# A minibinder for the DUF3368 domain-containing protein from Bacteroidota

The target is a DUF3368 domain-containing protein from Bacteroidota.

Target sequence: MQKIIISDTSCLILFNKIQQLDLLHNLFGEIIITPEIETEYLLHLPSWIKVQKHRNINYNKILQFTLDPGEASAIALALEYKNCLLIVDDNKARKASEQLNIEYLGSLGLLIKAKELKKIRHVKPYLDLILKTDFRITDELISFVLKTVGEN

Starting binder sequence: MVEQLRIIIDIFKNHKDYKEVFEALNDYGLAFIKNFGSFTEDEKKELKEILDEFLKDAEKADEDDDDDDDDNLSDIIELIKVLIEVLNQ

Modelled complex:
């Protein structure tokens, strides 16, 4: 059973900003986004990112009372798969994913996984690139990630 | 699910804070999605009856309080309507 990878907008923007979108391809192969996320992203989509619309419009409507359209659509789509990983950074979207029993991972968790799978040798250079963007990371989370991967 | 909804309706009837009701109803909506596949036809019927009554009460309150600075009552009404739509499918 192949795991389906669905990404939100923020992860794509972040990895594009640090010139490391190809790392997502190396980790996951094909990634799925929704039309709402395609619209939010506004940048070139490589061929390995596929667009798929959720079928359950009412679940999407319920989710949009608390979540942005991209996040709601991604979660609505994730609910249609038995084996899915949702890539999501926003706290409200992560909380909703937890409540709905959807497996999820953040952008920094992707770096940890990339090192575990030997797709990158060190996480710290990528953290340094991310810190130059407008992506917010607490000192506590930086320390946690570096300790987890043994680069502290 | 019925018991959780009745608690939310009780908060609404006490008219203490439409923001509190809306926040509770949002959390209820996630639980609704999570559990919908396991609802029996009797549970769906009971939930629909309760939601239909809640909708009537919320729409009446909206007519009486239309110039309220707080838009949460409109959001409550819309969320109730979507929950009913799910039950009708």
């Amino acid at each position: 059973m192949q795991k389906i990878i669905i990404s939100d907008t923020s992860c794509l923007i972040l990895f594009n900003k640090i010139q490391q979108l190809d790392l997502l391809h190396n980790l996951f192969g094909e990634i799925i986004i929704t039309p709402e996320i395609e619209t939010e992203y506004l940048l070139h989509l490589p061929s390995w990112i596929k667009v798929q619309k959720h079928r359950n419009i009412n679940y999407n409507k319920i989710l949009q009372f608390t979540l942005d359209p991209g996040e709601a659509s991604a979660i609505a789509l994730a609910l249609e798969y038995k084996n899915c990983l949702l890539i999501v950074d926003d706290n409200k979207a992560r909380k909703a994913s937890e409540q709905l029993n959807i497996e999820y991972l953040g952008s920094l968790g992707l770096l940890i996984k990339a090192k575990e799978l030997k797709k990158i040798r060190h996480v710290k250079p990528y953290l340094d690139l991310i810190l130059k963007t407008d992506f917010r990371i607490t000192d506590e989370l930086i320390s946690f990630v570096l300790k987890t991967v043994g680069e502290n | 699910m019925v018991e959780q909804l009745r608690i939310i309706i009780d908060i609404f009837k006490n008219h203490k804070d439409y923001k509190e009701v809306f926040e509770a109803l949002n959390d209820y909506g996630l639980a609704f999605i999570k559990n919908f596949g396991s609802f029996t036809e009797d549970e769906k019927k009971e939930l629909k009856e309760i939601l239909d009554e809640f909708l009537k009460d919320a729409e009446k309150a909206d007519e009486d309080d239309d110039d309220d600075d707080d838009d949460n009552l409109s959001d409550i009404i819309e969320l109730i309507k979507v929950l009913i739509e799910v039950l009708n499918q």

All structures and binding effects described here are computed predictions; nothing has been measured in a laboratory.

## Helix 2 of the binder: L30, I33 and F22

The first design carries L30F/L83N, one substitution on binder helix 2 and one on helix 4. The pair is predicted to be strongly damaging. In the parent sequence, L30 rests against target A96, while L83 makes only marginal contact with target I62. With both changes in place, the model no longer settles on a dependable placement for the binder. Phenylalanine may be too bulky at 30, and asparagine is a poor match for a greasy neighbor, but the two effects can't be separated. The parent sequence stays.

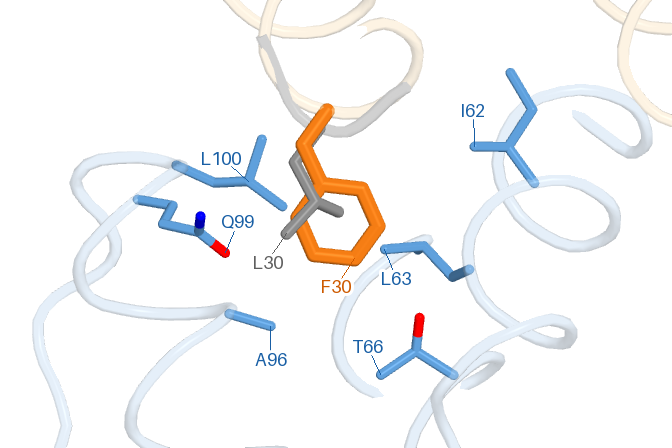
Close-up of L30F, with the old side chain in gray, the new one in orange and target residues I62, L63, T66, A96, Q99 and L100 in blue. Throughout, dashed lines are the polar contacts of just the one model drawn; the text follows the consensus of the predictions, so the two can differ.

I33→V changes a helix 2 residue that, in the parent sequence, touches target Y59, I62, L63 and L100. Predicted binding is sharply reduced. V33 keeps Y59, I62 and L100 but loses L63, and V82 on helix 4 lets go of target N58. Valine is one carbon smaller than isoleucine, so it probably fills this greasy site less well. The substitution is not kept.

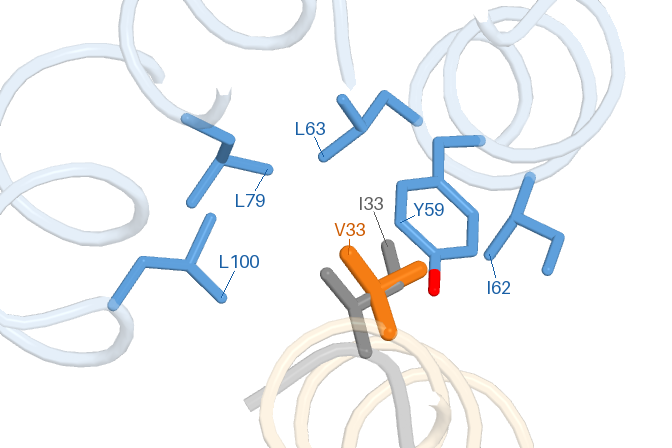
Close-up of I33V with target residues Y59, I62, L63, L79 and L100.

F22Y/Q89Y adds a hydroxyl to an aromatic residue on helix 2 and places a tyrosine at the binder's C-terminal end. This design is predicted to impair binding severely. Y22 still lies against target F65, as F22 does, and its side chain gains a hydrogen bond to the F65 backbone. Residue 89 has only a slight contact with target N58 before and after. The one recorded loss is between V82 and N58, which hardly seems enough to account for so large a drop. The contacts leave this result largely unexplained, and neither tyrosine can be singled out. The parent sequence is unchanged.

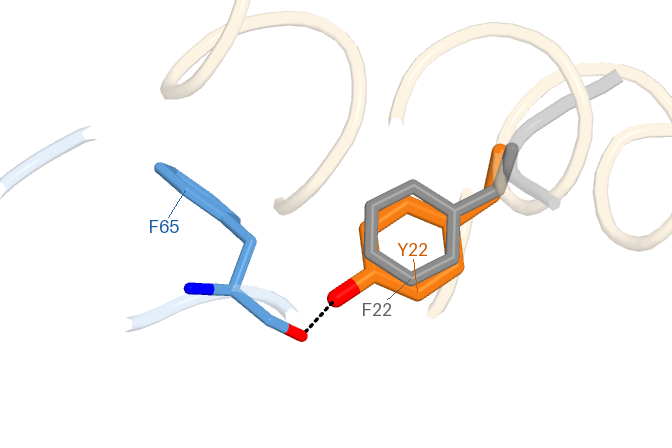
Close-up of F22Y with target residue F65.

I33→L returns to the center of helix 2, this time keeping the side chain's size and changing only its branching. It is predicted to be strongly deleterious. L33 holds on to target Y59, I62 and L63 but gives up L100. Leucine and isoleucine are equally greasy, so the likely issue is shape: this site appears to favor isoleucine's particular branching. I33 remains in place.

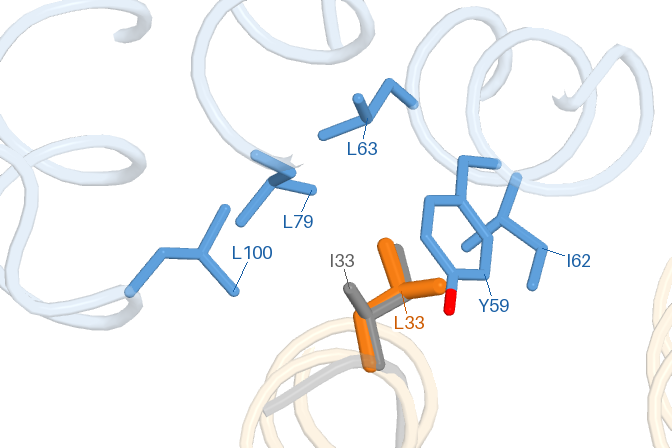
Close-up of I33L with target residues Y59, I62, L63, L79 and L100.

## Helix 4 of the binder: V82, L79 and E85

F36W/V82N enlarges an aromatic residue on helix 2 and puts a polar side chain in the middle of helix 4's contact surface. Predicted binding is much reduced. Residue 36 makes only a marginal contact with target Y59 in either form. V82, by contrast, touches target N58, K61 and I62, and N82 retains only K61. A hydrogen bond from Q89 to target N56 appears but does not make up the loss. Polar asparagine is probably a poor partner for I62, although F36W may also contribute. Neither change is carried forward.

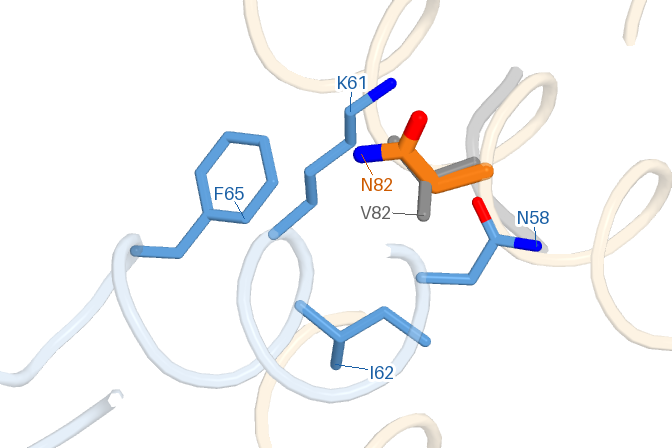
Close-up of V82N with target residues N58, K61, I62 and F65.

K34M/L79M introduces two methionines, one on helix 2 and one on helix 4. The design is predicted to be damaging, though less so than those before it. M34 gains a firm contact with target L100, where K34 has only slight contact with Q99 and L100. M79 keeps L79's contacts with I62 and F65. Nearby, L30 picks up Q99, while V82 gains F65 and loses N58. On contacts alone this looks like an even trade, so they don't explain the decline. One possibility is that flexible methionine side chains are costlier to hold in place. The parent sequence stays.

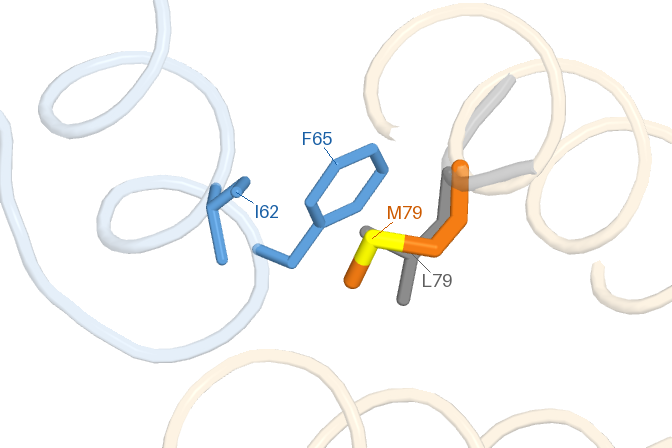
Close-up of L79M with target residues I62 and F65.

E85→D shortens an acidic side chain on helix 4 and keeps its negative charge. The substitution is predicted to be tolerated, with binding about the same. E85 forms a salt bridge with target K61. D85 does not, and only brushes N58. Aspartate is one carbon shorter, which may be why it misses the lysine. Losing the salt bridge at so little predicted cost suggests that it contributes little here. With no gain to justify it, the change is not adopted.

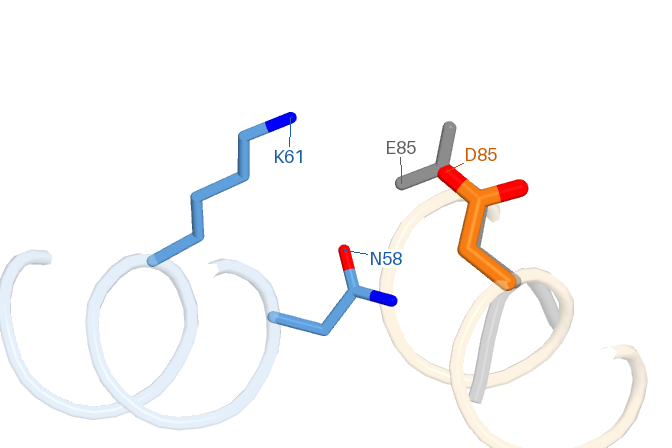
Close-up of E85D with target residues N58 and K61.

## G29, E78 and E85 at the helix surfaces

G29→Y replaces the smallest residue on helix 2 with one of the largest. It is predicted to be highly damaging, even though it adds contacts. G29 has only a slight contact with target I62. Y29 lies against I62 and L63, and its side chain forms hydrogen bonds to the I62 backbone and to T66. In exchange, L79 on helix 4 loses I62. The tyrosine's bulk probably displaces better-fitting neighbors, a reminder that more contacts don't always mean better predicted binding. G29 is retained.

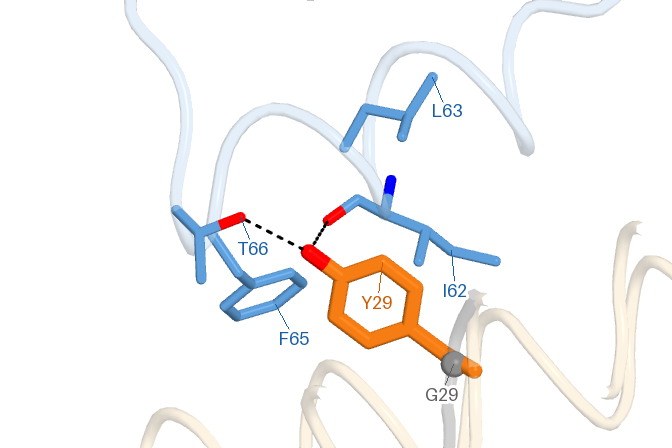
Close-up of G29Y with target residues I62, L63, F65 and T66.

E78L/E85Q removes two negative charges from helix 4. Predicted binding is greatly reduced. In the parent sequence, E78 rests against target F65 and E85 pairs with K61. Neither L78 nor Q85 keeps a lasting contact with the target, and V82 also loses N58. Giving up two acids near a lysine may weaken the attraction, but E85D shows that the salt bridge itself can be lost at little cost. That makes E78L the more suspect half, without proving it. Both acids stay.

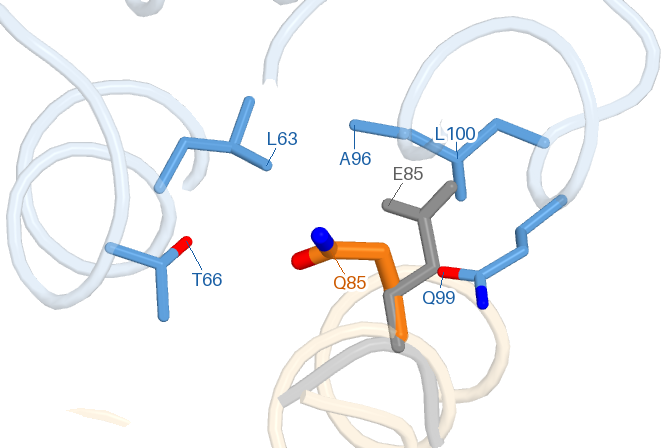
Close-up of E85Q, with the old binder laid onto the new pose, and target residues L63, T66, A96, Q99 and L100.

## Helix 2 beside target residues A96, Q99 and L100

L30→V trims the side chain at position 30 and moves its branch point next to the backbone. It is predicted to be neutral. The contact shifts from target A96 to Q99 and L100, and the new pair seems to serve as well as the old one. A compact, greasy side chain is evidently acceptable here. The parent sequence keeps L30.

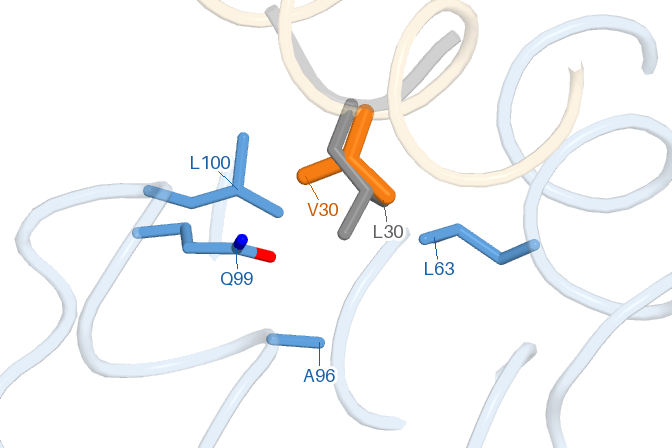
Close-up of L30V with target residues L63, A96, Q99 and L100.

L30→M tests a longer, unbranched side chain at the same position. This one is predicted to be deleterious. M30 leaves A96 and sits against target L63 instead, without reaching the Q99 and L100 surface that V30 uses. Methionine is as greasy as the residues that do well here, so its length and flexibility are the likelier problem. It is not kept.

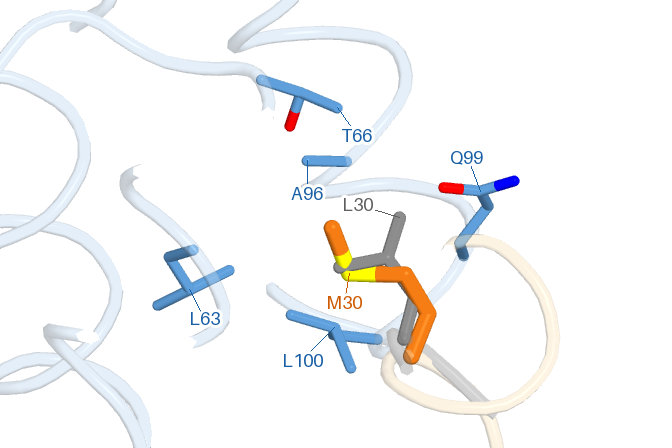
Close-up of L30M with target residues L63, T66, A96, Q99 and L100.

F22K/K34Q swaps an aromatic residue for a charged one and a charged residue for a neutral polar one, both on helix 2. The pair is predicted to impair binding. K22 has no stable contact with the target, so F22's contact with F65 is gone. Q34 does gain a side-chain hydrogen bond to the Q99 backbone, L30 reaches Q99, and D75 moves against F65. Losing an aromatic partner for F65 is a plausible cause, but K34Q is not tested separately. The parent sequence stays.

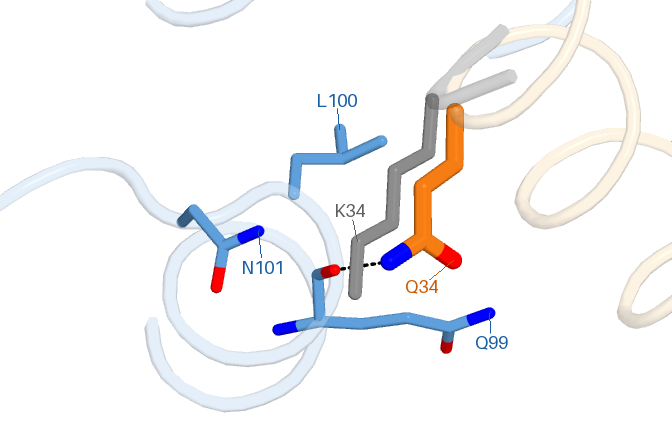
Close-up of K34Q with target residues Q99, L100 and N101.

L30I/E85N combines a branched, greasy residue on helix 2 with a neutral one on helix 4. The design is predicted to be advantageous, and it becomes the new parent sequence. I30 moves from target A96 to Q99 and L100, the same pair V30 touches. N85 gives up the salt bridge with K61 and only grazes N58. N26 and D75 both gain contact with F65. Isoleucine's compact, branched shape may suit position 30, but the improvement belongs to the pair, since neither change is tested alone.

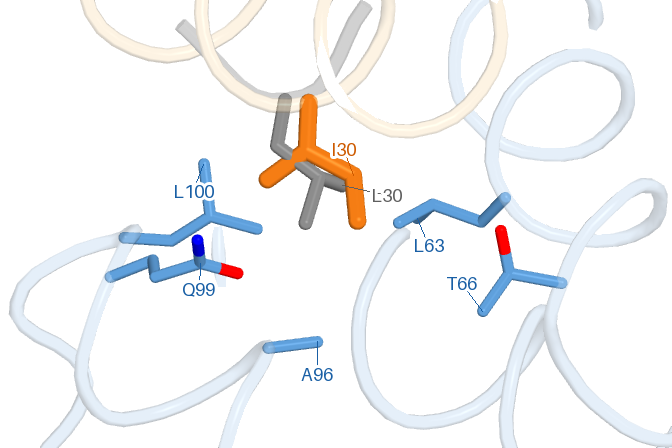
Close-up of L30I with target residues L63, T66, A96, Q99 and L100.

## Around target F65, K61 and Y59

N26→K lengthens a helix 2 side chain and gives it a positive charge. It is predicted to be beneficial, and K26 joins the parent sequence. Both N26 and K26 rest against target F65, while D75 loses its contact there. The contact list therefore shows no clear gain. Lysine's long carbon chain may cover the aromatic ring better than short asparagine while its charge stays in water.

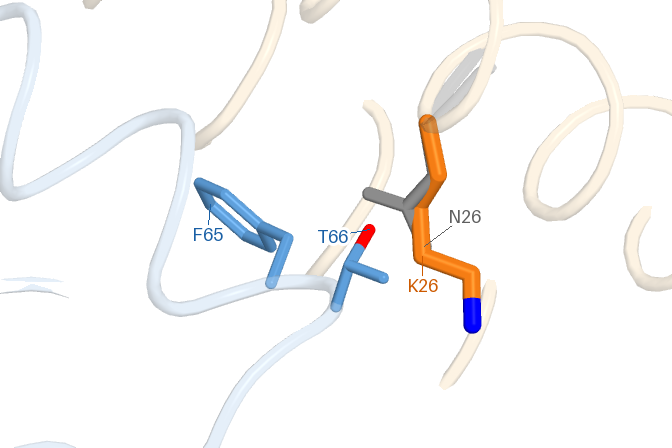
Close-up of N26K with target residues F65 and T66.

Q4R/V82I pairs a helix 1 change with a slightly larger greasy residue on helix 4. Predicted binding is essentially unchanged. Residue 4 has no lasting contact with the target in either form. I82 keeps V82's contacts with N58, K61 and I62 and adds F65, which D75 also regains. The extra carbon is evidently accommodated, but the added contacts bring no predicted benefit. The parent sequence keeps Q4 and V82.

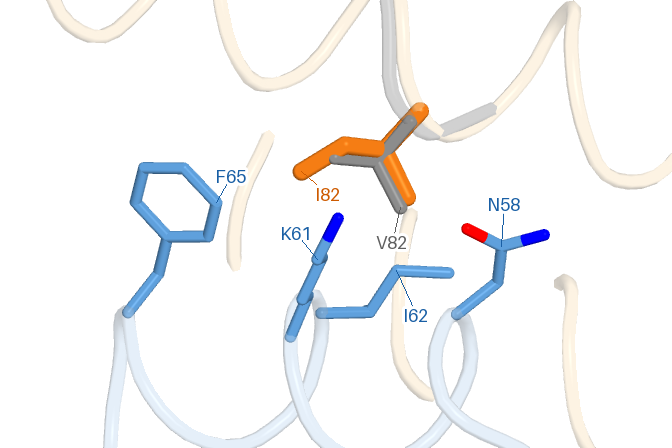
Close-up of V82I with target residues N58, K61, I62 and F65.

I33→W puts the largest side chain at the center of helix 2. It is predicted to be severely damaging. The contacts I33 makes with Y59, I62, L63 and L100 are replaced by a model with no trustworthy placement of the binder. Tryptophan is probably too big for the space isoleucine occupies. I33 stays.

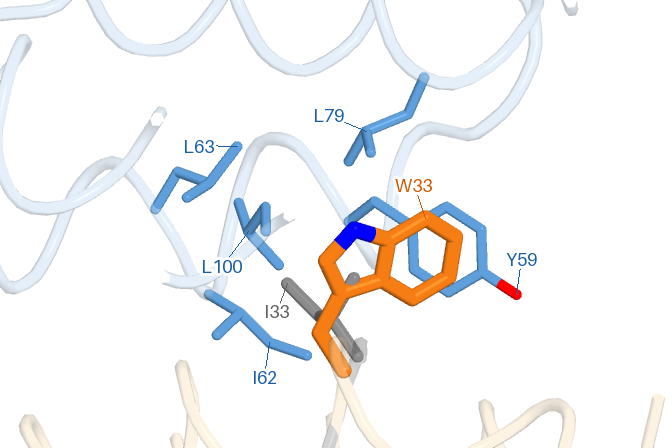
Close-up of I33W with target residues Y59, I62, L63, L79 and L100.

## The resulting binder

The best design carries N26K, L30I and E85N, and its predicted binding is better than that of the starting sequence.

Final binder sequence: MVEQLRIIIDIFKNHKDYKEVFEALKDYGIAFIKNFGSFTEDEKKELKEILDEFLKDAEKADEDDDDDDDDNLSDIIELIKVLINVLNQ

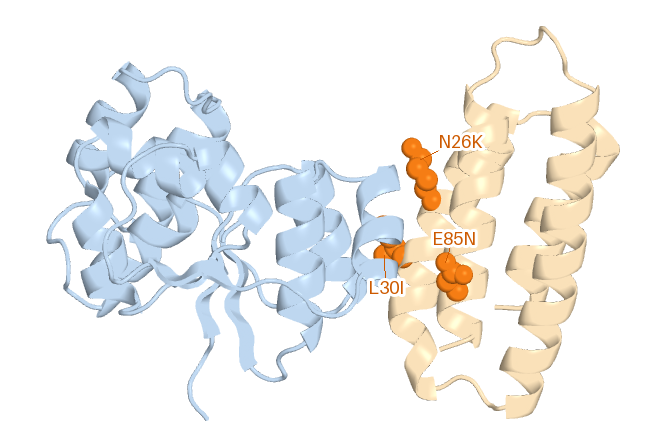
The whole final complex, with the target in pale blue, the binder in pale orange and the side chains that differ from the start as orange spheres.

## What this target wants from a binder

The predictions favor a greasy surface built from two binder helices. I33 is its most demanding position: valine, leucine and tryptophan, each tested alone, are all strongly damaging, so isoleucine is best left untouched. Position 30 favors a compact, branched side chain. Valine is tolerated and isoleucine appears in an improved pair, while methionine is worse and phenylalanine fails alongside L83N.

On helix 4, V82 should stay greasy. Isoleucine is accommodated, whereas asparagine appears in a much weaker pair. L79 touches I62 and F65 and is best kept, although its only replacement was tested together with K34M.

Around target F65, the predictions favor lysine at 26 and, less certainly, phenylalanine at 22 and glutamate at 78, whose replacements were only tested in pairs. The salt bridge from E85 to K61 looks dispensable: aspartate is neutral and asparagine is part of an improved pair.

What to avoid is bulk at G29 and I33, polar side chains facing I62, and the assumption that an added hydrogen bond or contact will improve predicted binding.